# Nanobody mutations at the interface with a DUF1905 protein

The target was a DUF1905 domain-containing protein from Actinomycetes.

Target sequence: MPATDKPVQEMDTTFTSQIETDGAFATFLTVPGSAELFGTRRPVKVGGTIDGHPFTATLMPSGEGPHWLPIKAALKKAVGKDKGDEVTVHLQQRLS

Starting nanobody, numbered sequentially along the chain: QVQLVESVGGLVQPGDSLRLSCAASGPNFNRYLMAWFRQVPGKEREFVSHIFFRDATYYADSVEGRFTISRDSAKRTVYLQMNTLAPEDTAAYYCAAVDPEENDNIYSGDLDSWGQGTLVTVSS

The predicted pose of the binder on its target:
Amino acid sequence: MPATDKPVQEMDTTFTSQIETDGAFATFLTVPGSAELFGTRRPVKVGGTIDGHPFTATLMPSGEGPHWLPIKAALKKAVGKDKGDEVTVHLQQRLS
Amino acid sequence: QVQLVESVGGLVQPGDSLRLSCAASGPNFNRYLMAWFRQVPGKEREFVSHIFFRDATYYADSVEGRFTISRDSAKRTVYLQMNTLAPEDTAAYYCAAVDPEENDNIYSGDLDSWGQGTLVTVSS
């Protein structure tokens, strides 16, 4: 498959997701329908907002399911939410 | 702080298999994304594989189907099973770890902790 060195792609996708954890681990969000949205299950760099707070992240493969968005500790603190809380994610850029 | 120690590598023939292990010390082993990278002398380290939440795995195209990453949380150990080895797999192999809440530049090789590296040589 040819690799593309695409520049930043603008996007405008909004979804809600609950903050999840796996045991006592780092927290993440599921990105519903992400494989179809991005056309790949490979890692994808994105940017946007979570509850209005800016972020960037690398969406991680979950196997055959949707990607996982790991939530950085600084972002959780800024948003004021943790495991079990729902956030609104607005994806604004695809960076890879 | 996580400290990582790779098993001894080896010299093998094309088509052989070899299993590497990486012992991790430190708290919260299951919190980390664990990865293998490799480096041919004179080249940049390249991503090989990682294992993450719920044992989700991901592989570089060059090794997918031949290599398998796994882990044993009770032993705090990550494994790389390398099958169907070819001379182009000759490299120093590094175990690495990152806390994805602090660092998401995983594929560029900017991970939090690295092992010392172990040499795998596949004869030509």
């Amino acid at each position: 498959m040819p690799a593309t060195d695409k520049p930043v792609q603008e996007m405008d996708t909004t979804f809600t997701s609950q903050i999840e954890t796996d045991g006592a681990f780092a927290t993440f969000l599921t990105v519903p329908g992400s494989a179809e949205l991005f056309g790949t299950r490979r890692p994808v760099k994105v940017g946007g907002t979570i509850d209005g707070h800016p972020f960037t992240a690398t969406l991680m493969p979950s196997g055959e399911g949707p990607h996982w968005l790991p939530i950085k500790a600084a972002l959780k603190k800024a948003v004021g939410k943790d495991k079990g809380d729902e956030v609104t994610v607005h994806l604004q850029q695809r960076l890879s | 702080q996580v400290q990582l120690v790779e098993s001894v590598g080896g010299l093998v023939q094309p088509g052989d298999s070899l299993r590497l292990s990486c012992a991790a010390s430190g708290p919260n082993f299951n919190r980390y994304l664990m990865a293998w990278f490799r480096q041919v002398p004179g080249k940049e380290r390249e991503f090989v594989s990682h294992i993450f939440f719920r044992d989700a795995t991901y592989y570089a195209d060059s090794v997918e189907g031949r290599f398998t990453i796994s882990r044993d949380s009770a032993k705090r150990t990550v494994y790389l099973q390398m099958n169907t080895l070819a001379p182009e797999d000759t490299a120093a192999y590094y175990c690495a770890a990152v806390d994805p809440e602090e660092n998401d530049n995983i594929y560029s090789g900017d991970l939090d902790s690295w092992g010392q590296g172990t040499l795998v040589t596949v004869s030509s």

All structures and binding effects here were computed rather than measured, and could be wrong.

## CDR1 and CDR2

In round 1, R31W/R54N appeared to strongly disfavor predicted binding, and the starting design remained the reference. Arg31 in CDR1 had packed on the target's Phe25. Arg54 in CDR2 had formed a salt bridge with the target's Glu20, hydrogen-bonded to Asp22 through its backbone and lain against Trp68. The variant could not be placed reliably. Asparagine lacks arginine's charge and reach, a plausible cost, though neither mutation was tested alone.

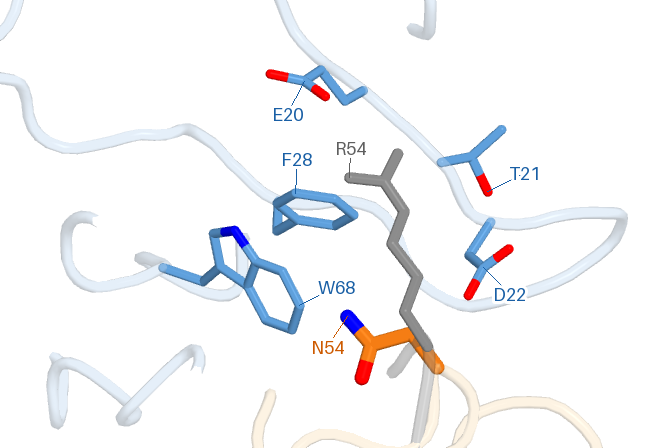
R54N laid onto the earlier pose near target Glu20, Asp22 and Trp68, with the old side chain gray, the new one orange and target residues blue. Here and below, any dashes link polar atoms that lie close in one sampled model; the description keeps to bonds found in a majority of the models.

The N30G/R31K/F52Y variant of round 2 was a stronger predicted binder and became the reference. Gly30 gave up Asn30's contact with the target's Phe25, while Lys31 kept Arg31's. Tyr52, like phenylalanine, packed on the target's Met60 and Trp68. No contact was gained at these positions, leaving the improvement unexplained.

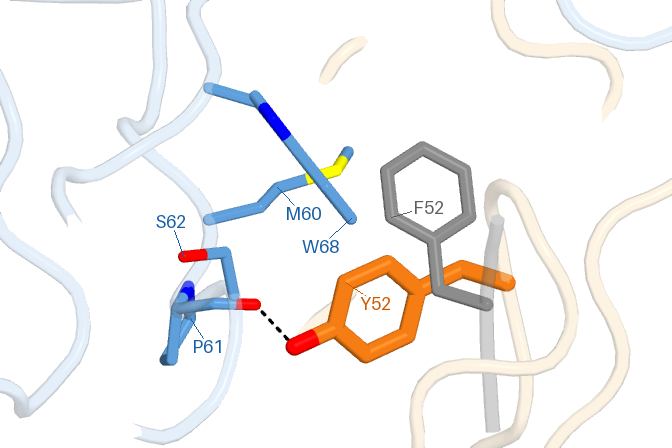
F52Y beside target Met60, Pro61 and Trp68.

With Y52L/R54D/E101V made in round 3, the binder was expected to bind worse. Leu52 reached the target's Ser62 and Trp68 but lost Met60. Asp54 lost the target's Asp22, and put a negative charge near an acidic patch. In CDR3, Val101 packed on the target's Ala26, Pro70 and Lys72, where glutamate had only grazed the surface. The CDR2 losses probably outweighed that gain.

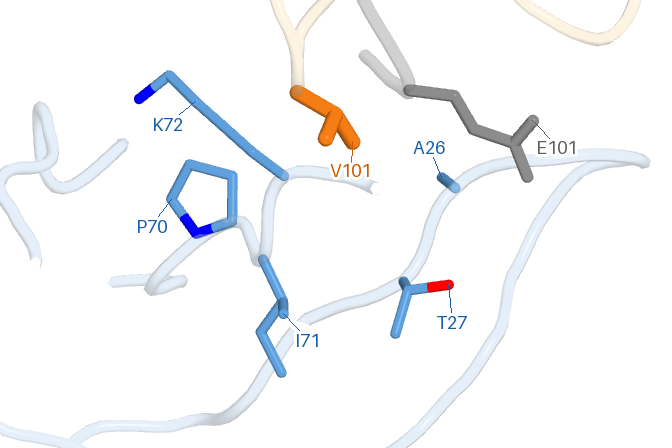
E101V near target Ala26, Pro70 and Lys72, with the old binder laid onto the new pose.

With R54Y/D104L/Y107L in place in round 4, the target was predicted to be engaged far worse, and no dependable pose emerged. Besides replacing Arg54, this removed Asp104's salt bridge to the target's Lys72 and the Tyr107 ring from the target's Pro43. Every Arg54 replacement had fared poorly, suggesting a need for its long, positive side chain, although other mutations always came along.

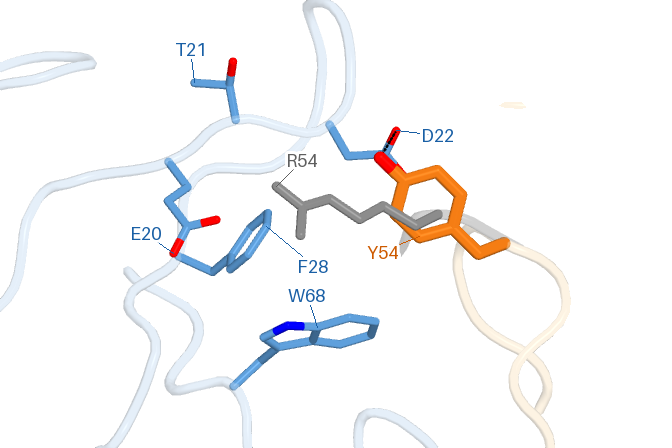
R54Y near target Glu20, Asp22 and Trp68.

## Around the target's Met60 and Pro43

For the N28S/I106V variant in round 5, predicted affinity fell. Ser28 in CDR1 settled on the target's Phe25, which asparagine had only brushed. Val106 in CDR3 touched the target's Thr58 as well as Met60, the partner of Ile106. These added contacts did not explain the decline.

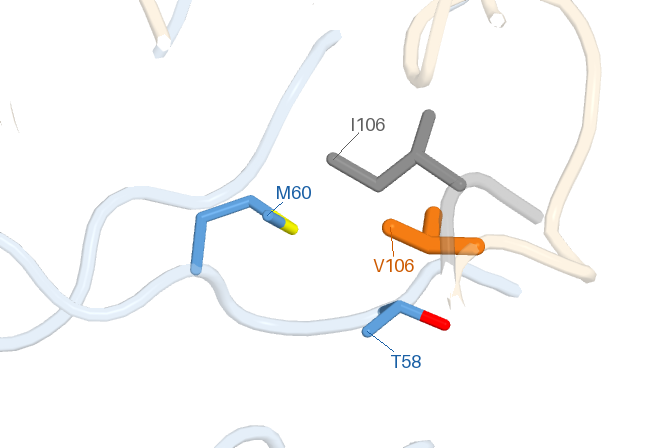
I106V beside target Thr58 and Met60.

In round 6, Y58L/I106L was detrimental to computed binding. Tyr58 in CDR2 had spanned the target's Arg42, Pro43 and Pro61, whereas Leu58 reached only Pro43. Leu106 packed on the target's Thr58 and Met60. Flat aromatic rings stack well on prolines, so losing the tyrosine was the likelier cause.

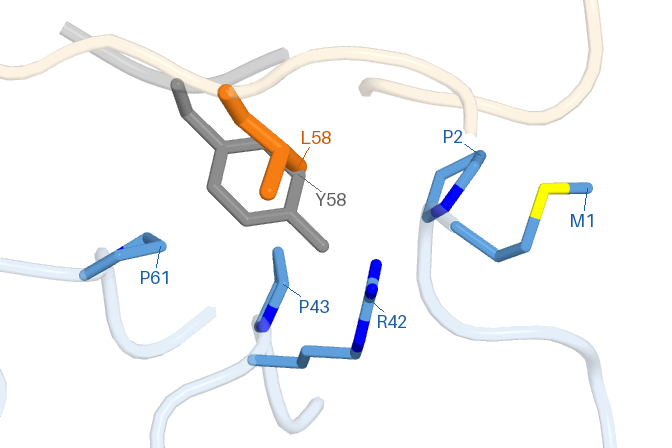
Y58L near target Arg42, Pro43 and Pro61.

Taken together, D55G/I106V in round 7 appeared to strongly disfavor predicted binding. Asp55 had no lasting target contact, and the variant's position was uncertain. Since Val106 had come with a smaller decline in round 5, the flexible glycine may have unsettled CDR2 next to Arg54.

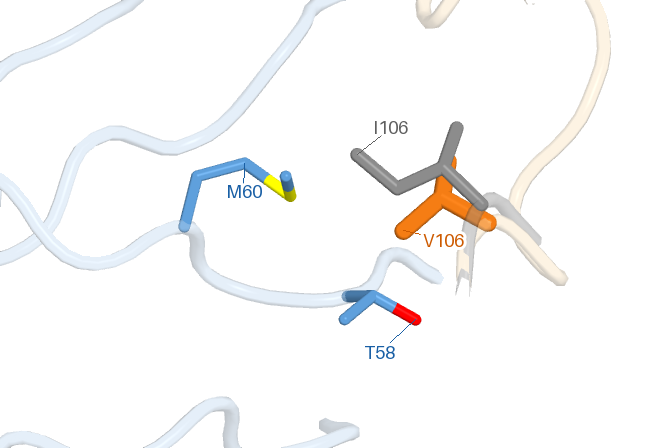
I106V with target Thr58 and Met60.

The Y58K/P100T/D104E variant of round 8 was a much weaker predicted binder, without a reliable pose. Lysine replaced the Tyr58 ring with a positive charge near the target's Arg42. Pro100 had no stable contact but may have stiffened CDR3. Glutamate kept Asp104's charge, yet its extra length may have strained the salt bridge to the target's Lys72 or the backbone hydrogen bond to Thr58. These effects could not be separated.

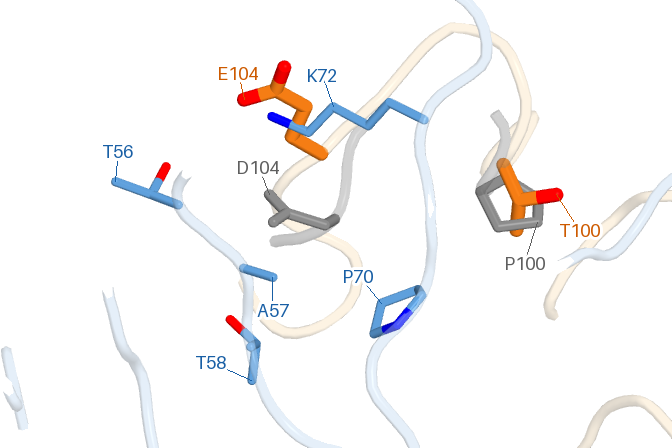
D104E and P100T laid onto the earlier pose near target Thr58, Pro70 and Lys72.

With H50M made in round 9, the binder was expected to bind better, and this variant became the reference. His50 in CDR2 had made no consistent contact. Met50 lightly touched the target's Met60, and the binder's Leu33 now packed there too. As a lone mutation, it could take the credit: a flexible, nonpolar side chain presumably suited this hydrophobic spot better than a polar ring.

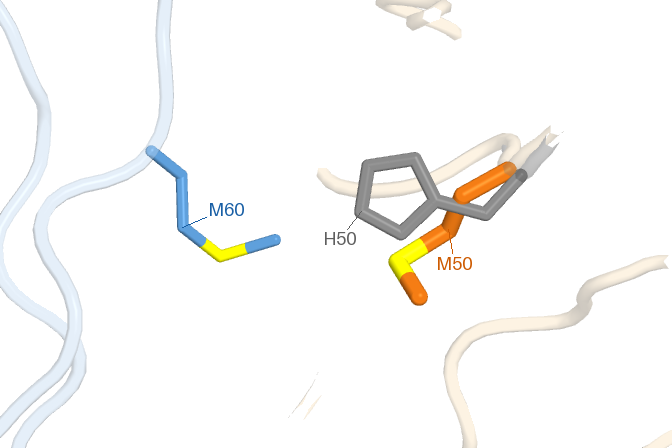
H50M beside target Met60.

## The CDR3 loop

With E101D/E102L/I106E in place in round 10, modelled engagement was worse than for the reference. The shorter Asp101 hydrogen-bonded to the backbone of the target's Ala73 but lost glutamate's packing on Lys72 and salt bridge to Lys76. Leu102 found no partner. Glu106 exchanged packing on the target's Thr58 and Met60 for a salt bridge to Lys45. An exposed ion pair probably repaid little of the lost nonpolar contact.

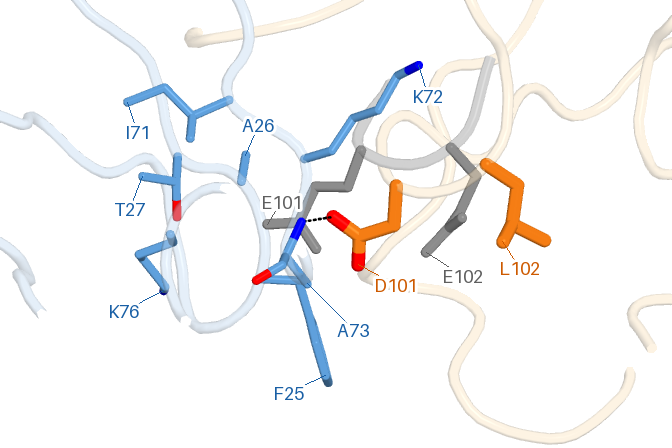
E101D and E102L near target Lys72, Ala73 and Lys76.

For the P100Y/N103I variant in round 11, predicted affinity rose, making it the reference. Pro100 had only skimmed the target's Pro70 and Lys72. Tyr100 packed on the target's Ala26 and Pro70 and hydrogen-bonded to the backbone of Thr27 and Ile71. Ile103 reached the target's Met60, where asparagine had made no regular contact. Either larger side chain could have helped, even as the binder's Glu101 lost its salt bridge.

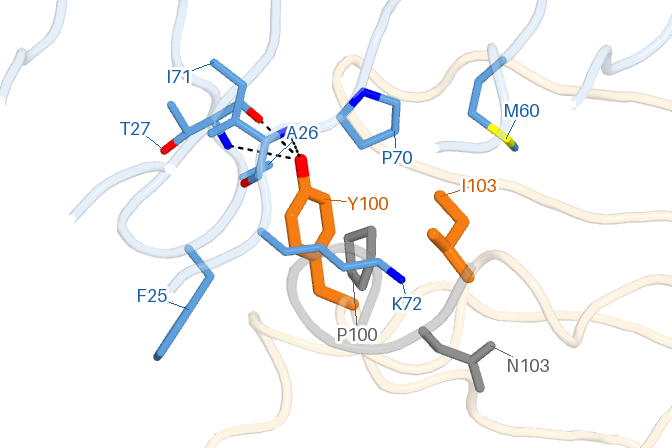
P100Y and N103I near target Ala26, Thr27, Met60, Pro70 and Ile71.

In round 12, I106F/Y107T was beneficial to predicted binding and was carried forward. Ile106 no longer had a steady contact in the reference, but Phe106 bridged the target's Pro43 and Met60. Thr107 let go of that proline. The new ring seemed to take over the role of Tyr107 while also covering the methionine, which may explain why this pair helped when other changes at 106 had not.

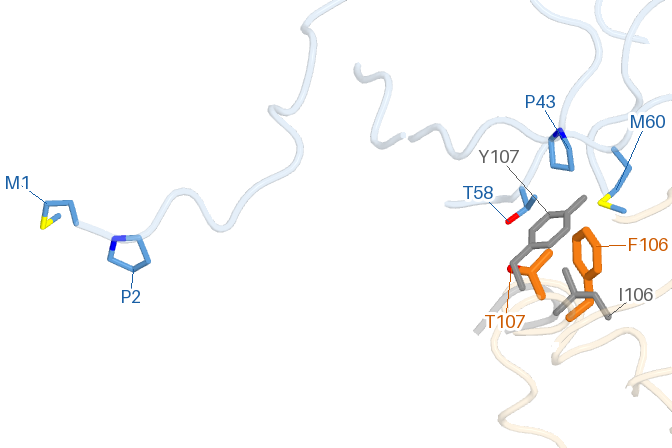
I106F and Y107T near target Pro43, Thr58 and Met60.

Taken on its own in round 13, E102D appeared neutral for predicted binding and was not kept. Neither acid touched the target consistently, so shortening the side chain presumably mattered little.

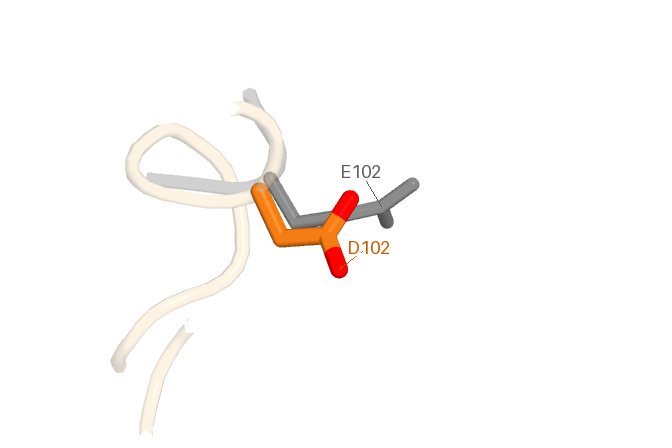
E102D, with no target residue close enough to draw.

## The flanks of CDR3 and CDR1

The S108E/D110G/L111F variant of round 14 was about equal to the reference in predicted binding and was set aside. None of these CDR3 positions held a target contact before or after. Elsewhere, the binder's Met50 regained the target's Met60, lost in round 12, and Asn28 packed on the target's Phe25. Tyr100 also reached Phe25 but lost its hydrogen bonds, so the shifts may have cancelled.

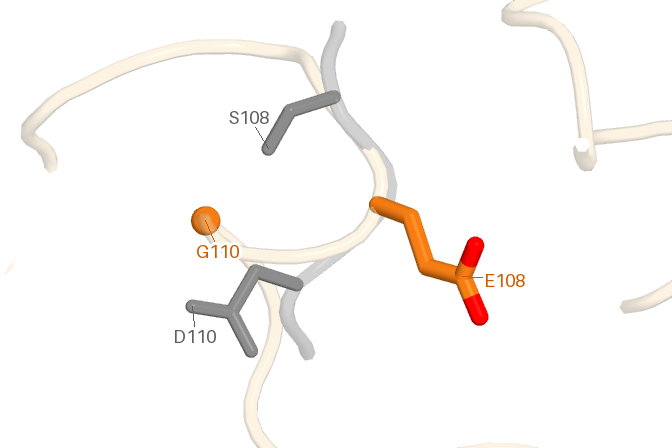
S108E and D110G, with no target residue close enough to draw.

With E102D/D110G/L111F made in round 15, the binder was expected to bind better, giving a new reference. Again, the mutated residues stayed clear of the target. The shifts resembled those of round 14, including the loss of Tyr100's hydrogen bonds, but the binder's Phe53 also gained the target's Pro70. Each mutation had already appeared in a neutral variant, so an indirect, combined effect on loop shape was possible, though the contacts did not establish it.

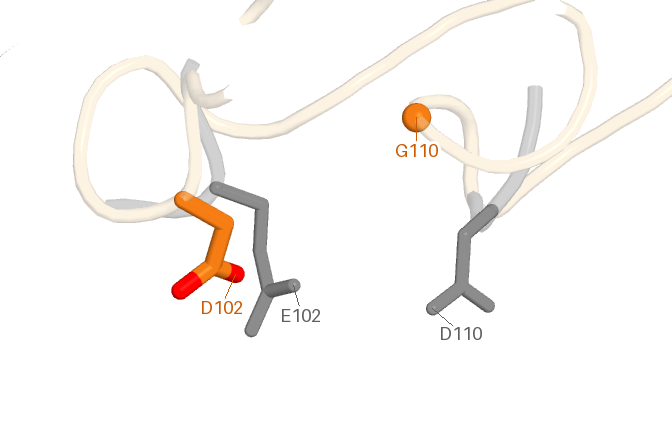
E102D and D110G, with no target residue close enough to draw.

With N28K in place in round 16, the target was predicted to be engaged about as well as before, and the reference stood. Lysine and asparagine both packed on the target's Phe25, suggesting that charge mattered little there.

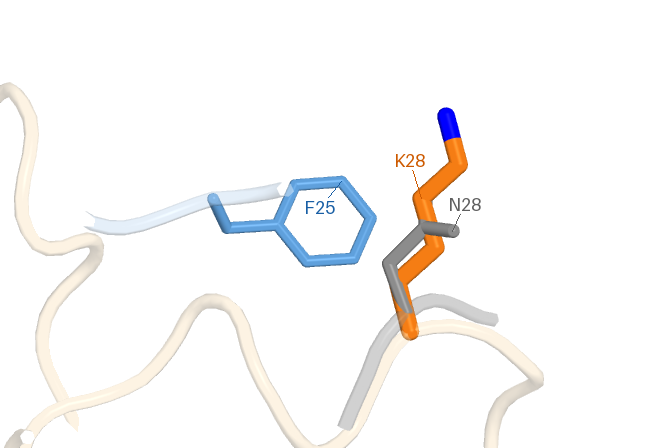
N28K beside target Phe25.

## What the target wants from a binder

The best design came from round 15 and carried N30G/R31K/H50M/F52Y/P100Y/E102D/N103I/I106F/Y107T/D110G/L111F. Its predicted binding was far better than the starting design's, with a confidently modelled interface.

Final sequence: QVQLVESVGGLVQPGDSLRLSCAASGPNFGKYLMAWFRQVPGKEREFVSMIYFRDATYYADSVEGRFTISRDSAKRTVYLQMNTLAPEDTAAYYCAAVDYEDIDNFTSGGFDSWGQGTLVTVSS

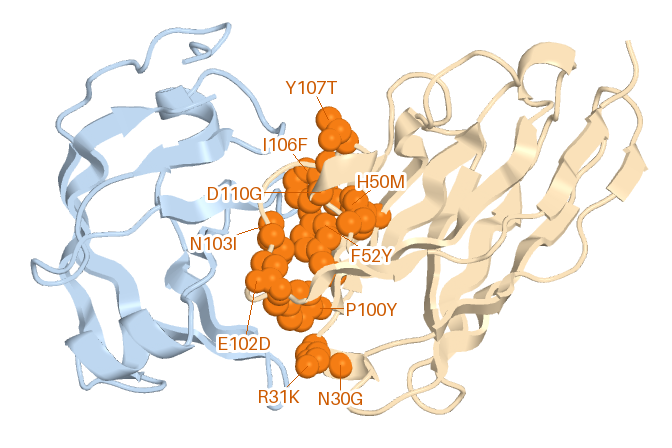
The final complex, with the target pale blue, the binder pale orange and side chains that differ from the start as orange spheres.

The predictions favored nonpolar cover over the target's Met60, supplied by the binder's Met50, Tyr52, Phe53, Ile103 and Phe106. They favored rings at binder positions 52 and 53 against the target's Trp68, and at 58 and 106 against its Pro43, although Phe53 itself was never varied. Tyr100 rested on the target's Ala26, while Asn28 and Lys31 covered its Phe25.

Around this core, the favored design kept complementary charges: the binder's Arg54 with the target's Glu20, framework Asp61 with its Arg42, and Asp104 with its Lys45, in place of the earlier Lys72. The binder's Glu101 lay along the target's Lys72 and Ala73.

The predictions argued against replacing the binder's Arg54 or Asp104, removing the rings at 52 or 58, introducing glycine at 55, or placing an acid or smaller aliphatic residue at 106. Each warning came from combined mutations, so none was established for a position alone.